The target is an MD-2-related lipid-recognition domain-containing protein from the Anopheles gambiae species complex, possibly a single domain of it. Its site combines an exposed strand around residue 90, helices near the N-terminus and residue 110, and a hydrophobic loop around residue 149.

Target sequence: MKPYRIWIVLALYTSWIESVPALDMKLIPVIDHKELQSDGRFLNATLVEVGDHLWNRTYLVHFEALRDIKEFKAFFSYSVRVFDGAVQKVLLSRWVDGCELYRKPPTDRMVRLFYDPVMKYSRISCCPYKPGVSIMVNVTPSDFPMPSFLPESEFLVEVRAYTRARADLFFETRWYGRLVRMFNVNKNI

Starting binder, 66 residues: MDNENADASLFFEDGKFFFYFDNGTIEILDLDETPPDVAVERLRRVLGFPDLDLKSYYEMVDFFEN

Modelled complex:
């Protein structure tokens, strides 16, 4: 074992012992701006915002298939934006099979951060999608278990969906926001 | 130095962070050969995480390794 990796393991153990259990801090994504674009040959996409506060808002994205969508791939990325958005640092970018997401959860840990909360409250059927079939995707940013190492910074989340072989882009969305660290103990009572 | 002002993509593999900058340069941070305090300072500058501390660095490494 190389020397610096064993120090990482030991530090994690000692950090766990010294943690402060009385304070529950959570990074909450607050959405500033959203862009949704769909190809009207493939689907309609509409978005509704629900909630009284920016930190507690839910975004319901309704999709209706306008033609057969047998399979698709999606490109997902999360970026930190610095210098008032002039520079972007992509922390994660992944291709995912959109139809396999329904069949089994992705193994990528950062993709799972968004997948698990979204799937919990969404009404999604499996591929293939026939014309007239609709799904509802629930995006509630306060439900995302954002890792604590992330900075309180501006972010950009991008999703682009393509037909087979990544040939035809038929949906894209860009979500701009900021992570805000908030105290969050027993707020559901 | 100029890389901190460039767009970058982060990848992690085999105990190493890879930083791909849009100017074509690649920087590698080998966690097994880099003291933790040096690694933290490098990540602060390259990713724009000025408040990254040692505890968060270990959490970040654990996250990307698992």
């Amino acid at each position: 074992m190389k020397p610096y990796r064993i120090w990482i393991v030991l530090a994690l153990y000692t950090s766990w012992i010294e943690s402060v259990p009385a304070l529950d801090m959570k990074l909450i994504p607050v959405i500033d701006h959203k862009e949704l674009q769909s190809d009207g040959r493939f689907l309609n996409a509409t978005l509704v915002e629900v909630g009284d506060h920016l930190w507690n808002r839910t975004y319901l994205v309704h999709f209706e298939a306008l033609r057969d969508i047998k399979e698709f791939k999606a490109f997902f990325s999360y970026s930190v934006r610095v210098f008032d958005g002039a520079v972007q640092k992509v922390l994660l970018s992944r291709w995912v099979d959109g139809c396999e997401l329904y069949r089994k959860p992705p193994t990528d840990r950062m993709v799972r951060l968004f997948y698990d909360p979204v799937m919990k409250y969404s009404r999604i059927s499996c591929c293939p999608y026939k014309p007239g079939v609709s799904i509802m995707v629930n995006v509630t940013p306060s439900d995302f278990p954002m890792p604590s190492f992330l900075p309180e910074s501006e972010f950009l989340v991008e999703v682009r969906a393509y037909t087979r072989a990544r040939a035809d882009l038929f949906f894209e969305t860009r979500w701009y926001g900021r992570l805000v660290r908030m105290f969050n103990v027993n707020k559901n009572i | 130095m100029d890389n901190e002002n460039a767009d970058a993509s982060l990848f992690f593999e085999d105990g190493k962070f890879f930083f791909y900058f849009d100017n074509g340069t690649i920087e590698i941070l080998d966690l097994d050969e880099t003291p933790p305090d040096v690694a933290v300072e490098r990540l602060r500058r390259v990713l724009g995480f000025p408040d990254l501390d040692l505890k968060s660095y270990y959490e970040m490494v654990d996250f990307f390794e698992n």

All structures and outcomes here are computed, and none is measured in an assay.

Initially, binder A8 and L10 pair with the target strand, while the binder's second helix lies against the target's helices and loop. Each mutant is built on, and compared with, the best design so far, the incumbent. Residues belong to the binder unless marked as the target's.

The first mutant is N5T+F49Y+E59D+F63R. N5 grazes target F83, F49 rests against target V80, L91 and P151, E59 hydrogen-bonds to target S148, and F63 nestles among target R109, M110, L113, P147 and F149. Predicted affinity falls sharply, and no reliable complex emerges. Arginine plausibly suits this greasy, positively bordered pocket poorly, though the other swaps may contribute.

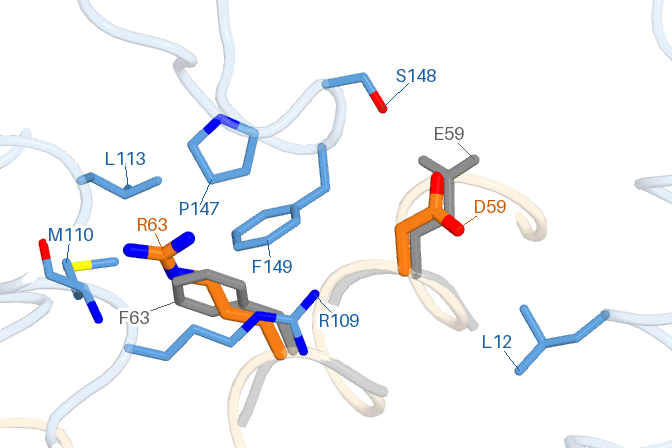
F63R+E59D overlaid on the earlier pose near target R109, M110 and S148, with old side chains gray, new ones orange and target residues blue. Here and below, any dashes link polar atoms that lie close in one sampled model; only those that persist from model to model count as bonds in the text.

In D7S+A8F, D7 starts out hydrogen-bonded to the backbone of target Q88, and A8 pairs with target Q88 and V90. Predicted affinity rises, making this the incumbent. Those bonds persist, and F8 adds side-chain contact with target K89 and L91. The ring probably buries surface that alanine cannot reach, although its effect is not separated from serine's.

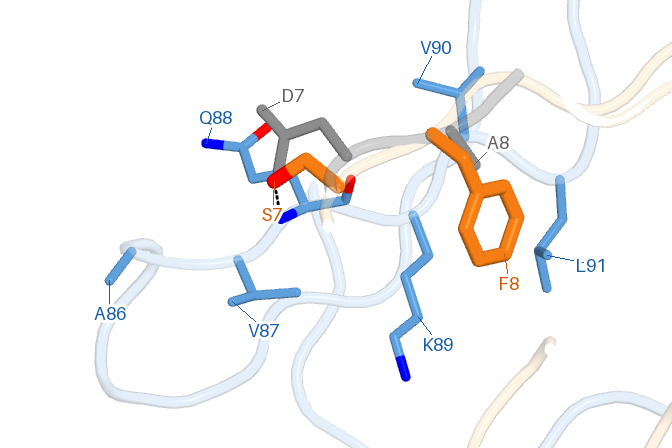
A8F+D7S beside target Q88, K89, V90 and L91.

Y58H+E59T replaces a tyrosine touching target I8 and L12 and the glutamate bonded to target S148. The mutant is predicted to bind worse. H58 makes no lasting contact and T59 only brushes the loop, suggesting that the shorter side chains fall short of their partners.

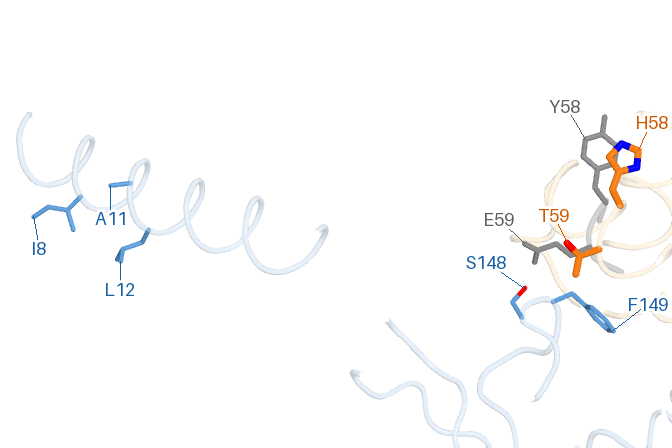
E59T+Y58H with target I8, L12, S148 and F149.

Next comes G15E+F64V. G15 has no regular partner, whereas F64 lies against target L92, M110 and F149. Predicted affinity is lower. E15 finds no partner either, and V64 keeps only a glancing contact with target M110, so lost hydrophobic burial is the likely cost.

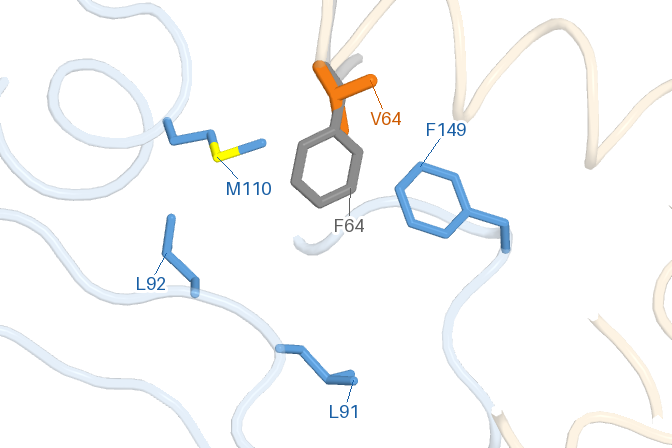
F64V near target L92, M110 and F149.

L31V+Y57E alters two residues without persistent target contacts. Predicted affinity drops steeply, leaving no trustworthy pose. The contacts do not explain this, though the swaps might disturb the binder's own fold.

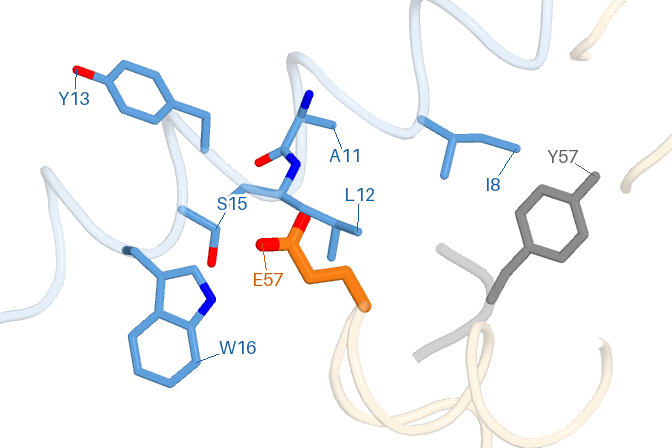
Y57E superimposed on the earlier pose near target I8, A11 and L12.

In L10K+E65P, the leucine pairs with target V90 and leans on target L91, while E65 has no stable partner in this incumbent. The mutant is predicted to bind far worse, with no dependable placement. Lysine would bring charge to a nonpolar contact, and proline could distort the end of the helix.

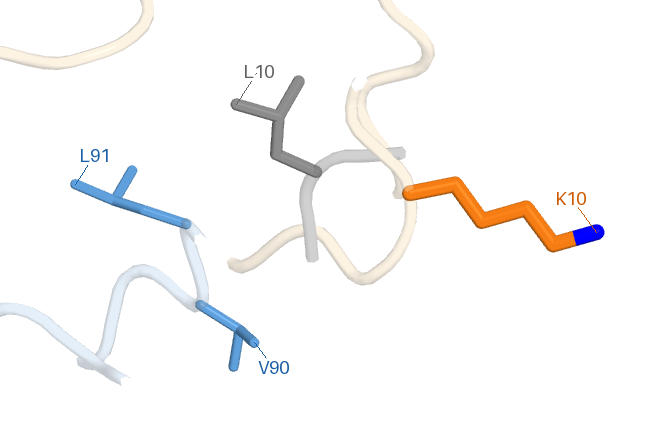
L10K on the earlier pose beside target V90 and L91.

L10I+P35S+Y57R+F63I changes that same leucine, a proline grazing target Y4, the noncontacting Y57, and F63, now against target L92, M110, P147 and F149. Predicted affinity is much lower, and the pose is uncertain. Both isoleucines remain hydrophobic, so shape may matter, but no single swap can be blamed.

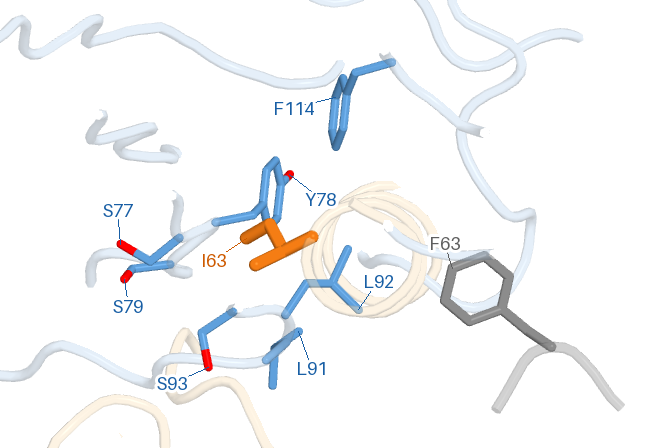
F63I on the earlier pose near target L91, L92 and F114.

F49H+F64I replaces rings that meet target L91 and P151 (F49) and target L92, M110 and F149 (F64). These swaps are expected to reduce affinity greatly, and no credible complex forms. A more polar ring and a smaller, branched side chain probably cover these surfaces less well.

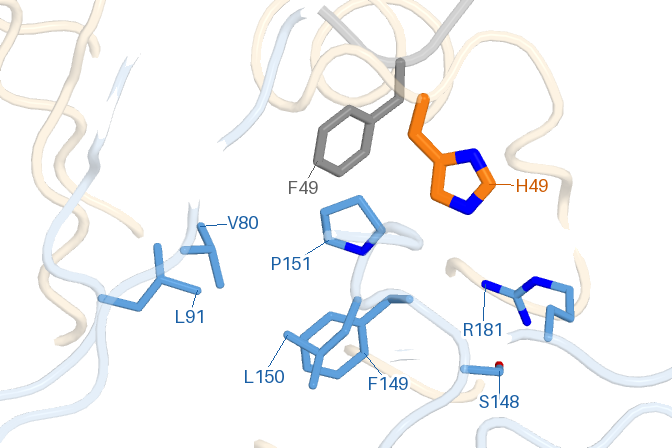
F49H near target V80, L91 and P151.

In F11K+L52F+F63L+F64Y, F11 skims target S93, L52 has no regular contact, and F63 and F64 share target L92, M110 and F149. The mutant is predicted to bind better and becomes the incumbent. K11 makes no steady contact, but F52 reaches target F149, and L63 fits among target R109, M110, L113 and P147. Y64 retains target M110 and hydrogen-bonds to the backbone of target L91. The gain plausibly comes from redistributed packing plus this polar anchor.

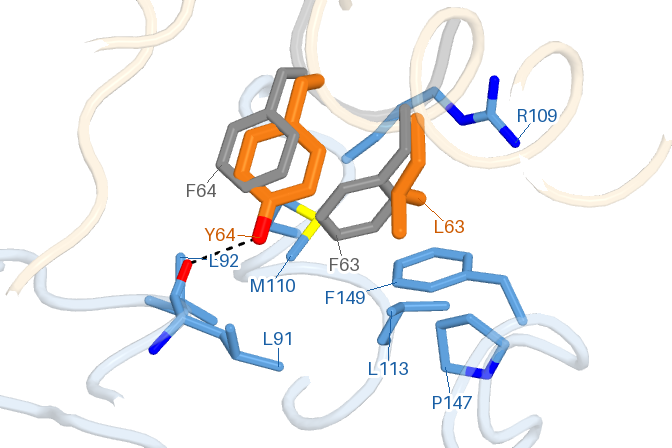
F63L+F64Y among target L91, R109, M110, L113 and P147.

F8V+Y57I+Y58M+Y64H exchanges four aromatics: F8 against target K89 and L91, Y57 now against target I8, Y58 against target I8, A11 and L12, and Y64 with its backbone partner. Predicted affinity plunges, and the binder cannot be placed reliably. Shrinking so many contacting side chains probably sacrifices too much buried surface.

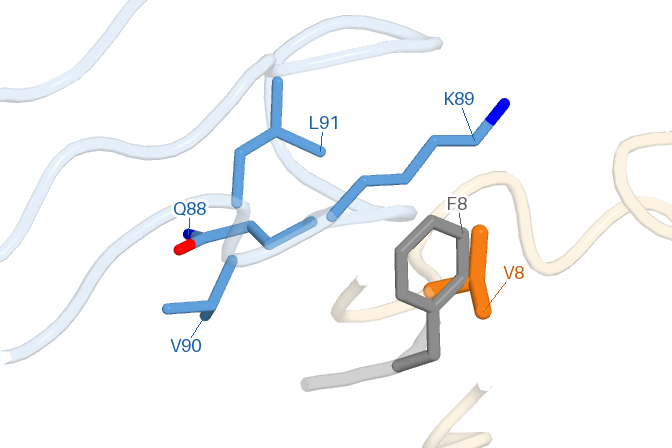
F8V on the earlier pose beside target Q88, K89, V90 and L91.

A6K+E65I changes an alanine brushing target V87 and K89 and a glutamate now salt-bridged to target R5. Predicted affinity is about the same, and the incumbent stays. K6 remains peripheral and I65 loses the bridge, which therefore seems dispensable.

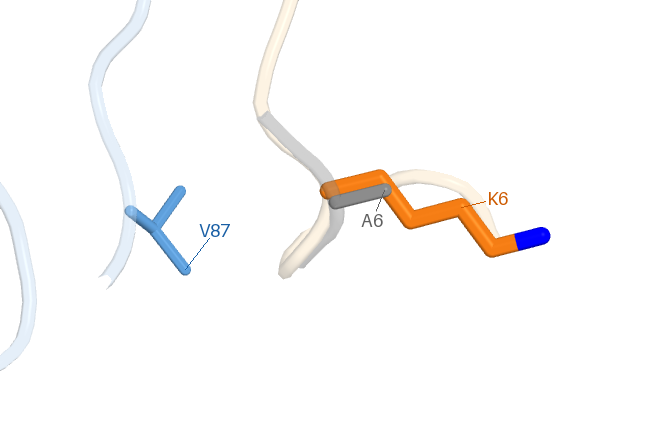
A6K beside target V87.

In G15H+K55Q+L63M+E65Q, G15 and K55 lightly touch target R5 and S19 respectively, L63 occupies its pocket, and E65 bridges to target R5. Predicted affinity hardly moves, so nothing is carried forward. M63 retains target R109, M110 and L113, while the other new residues make no lasting contact. Flexible, nonpolar methionine appears a fair substitute for leucine.

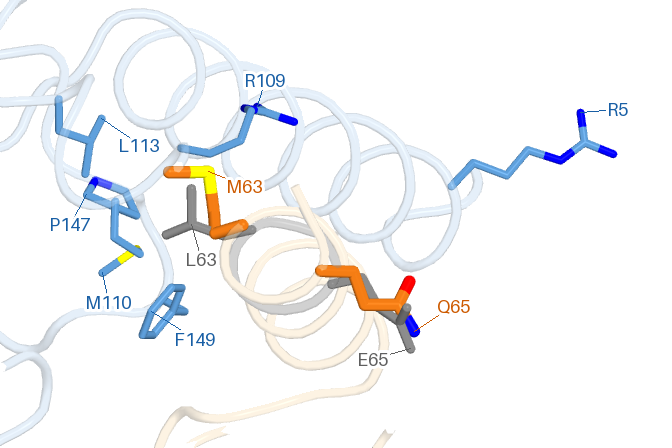
L63M+E65Q near target R5, R109, M110 and L113.

E4W+D14E+M60L+N66Y alters M60, which rests on target F149, and residues skimming target K89 (E4), R5 (D14), and T107 and R109 (N66). Predicted affinity falls heavily. W4 spreads over a patch including target V80, F155 and Y176, L60 keeps its partner, and Y66 meets target V9 and R109. However, F8 loses target Q88 and L91, and S7 takes over the pairing with target Q88. The new contacts may come at the price of a shifted strand.

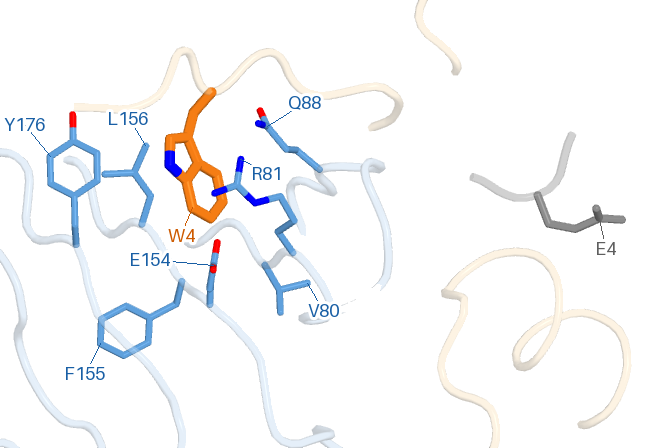
E4W near target V80, F155 and Y176, with the old binder laid onto the new pose.

With E33Q+Y57M, the outgoing residues graze target Y4 and contact target I8, respectively. Predicted affinity is essentially unchanged, and the incumbent stands. Q33 makes no contact, but M57 still meets target I8, suggesting that this position needs no ring.

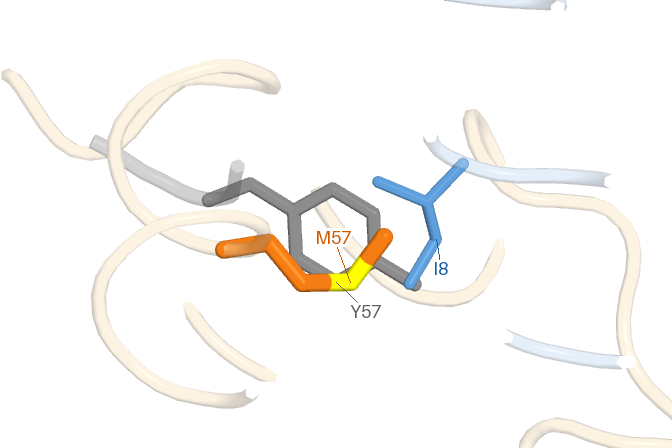
Y57M beside target I8.

In L47Y+G48E+F52I+Y57V, L47 bonds through its backbone to target K89, G48 brushes that lysine, F52 touches target F149, and Y57 touches target I8. The mutant is predicted to bind much worse and has no convincing pose. Lost reach at 52 and 57 is one possible cause, and replacing a flexible loop glycine is another.

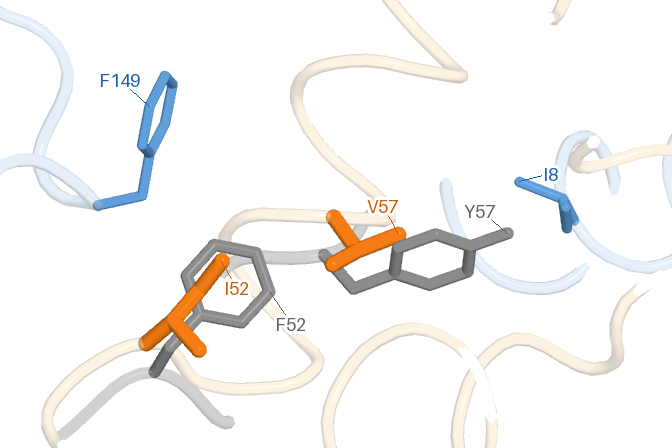
F52I+Y57V on the earlier pose near target I8 and F149.

F49W+Y58K replaces rings lying against target P151 (F49) and target I8, A11 and L12 (Y58). Predicted affinity stays roughly level, and the incumbent is kept. W49 extends to target L91, F149 and L150, while K58 loses its contacts and F52 leaves target F149. Gains and losses may cancel.

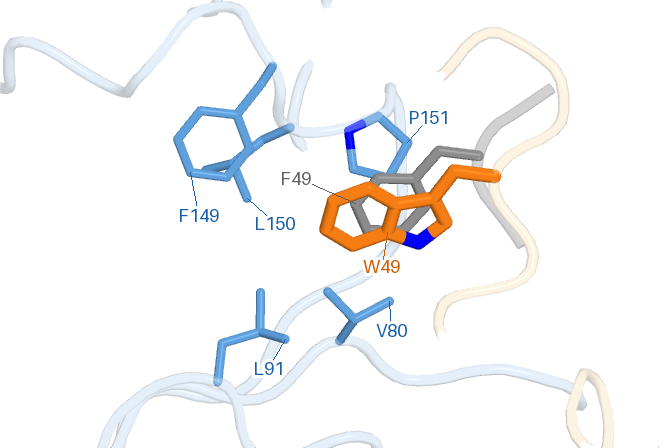
F49W among target L91, F149, L150 and P151.

L10F+F52Y changes the leucine against target L91 and the ring against target F149. Predicted affinity is far lower, without a reliable pose. A bulkier residue may crowd the paired strands, or the added hydroxyl may fit poorly beside the loop.

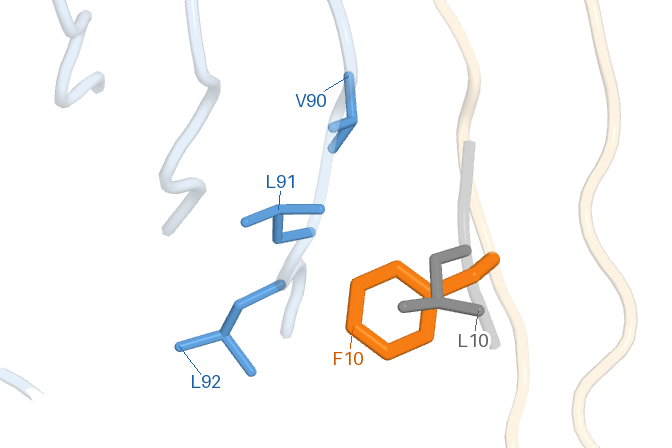
L10F on the earlier pose beside target V90, L91 and L92.

In S9T+D62F, S9 glances off target V90, while D62 touches target L12 and holds target R109 by a salt bridge and a backbone hydrogen bond. The pair is expected to enhance affinity and is carried forward. T9 sits firmly against target V90. F62 gives up the bridge but keeps the hydrogen bond and lies against target L12 and R109, and E65 and N66 gain hydrogen bonds to that arginine. Added nonpolar contact and these bonds probably outweigh the lost charge pair.

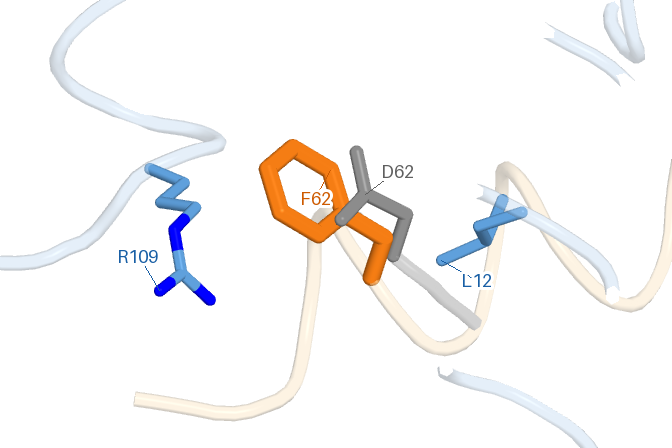
D62F beside target L12 and R109.

The best design overall is thus D7S+A8F+S9T+F11K+L52F+D62F+F63L+F64Y. It has a confidently modelled interface and is predicted to bind far better than the start.

Final binder: MDNENASFTLKFEDGKFFFYFDNGTIEILDLDETPPDVAVERLRRVLGFPDFDLKSYYEMVFLYEN

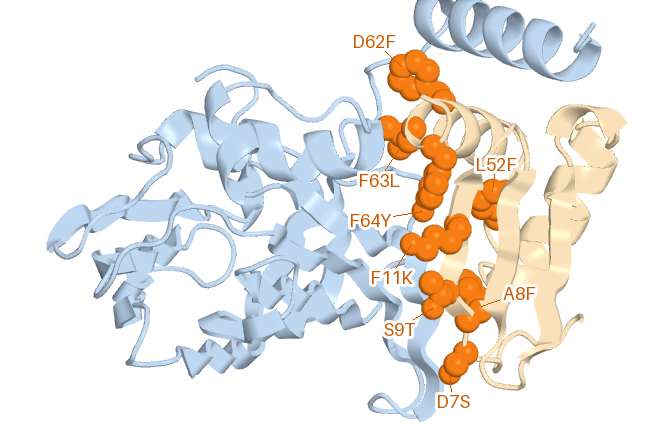
The final complex, with the target pale blue, the binder pale orange and side chains that differ from the start as orange spheres.

For this target, the predictions favor a strand paired with target Q88 and V90, bearing phenylalanine at 8, threonine at 9 and leucine at 10. They favor hydrophobic cover for target F149 and P151, supplied by F49, F52 and M60, with E59 hydrogen-bonding to target S148. Along the helix, they favor tyrosine or methionine at 57, an aromatic at 62, leucine or methionine at 63, and tyrosine at 64 to reach the target's backbone. Salt bridges from 62 and 65 appear optional.

The predictions argue against replacing L10, putting charge at 57 or 63, placing β-branched residues at 57, 63 or 64, and adding bulk that shifts the strand pairing. Because every mutant combines swaps, these preferences remain inferences about individual positions.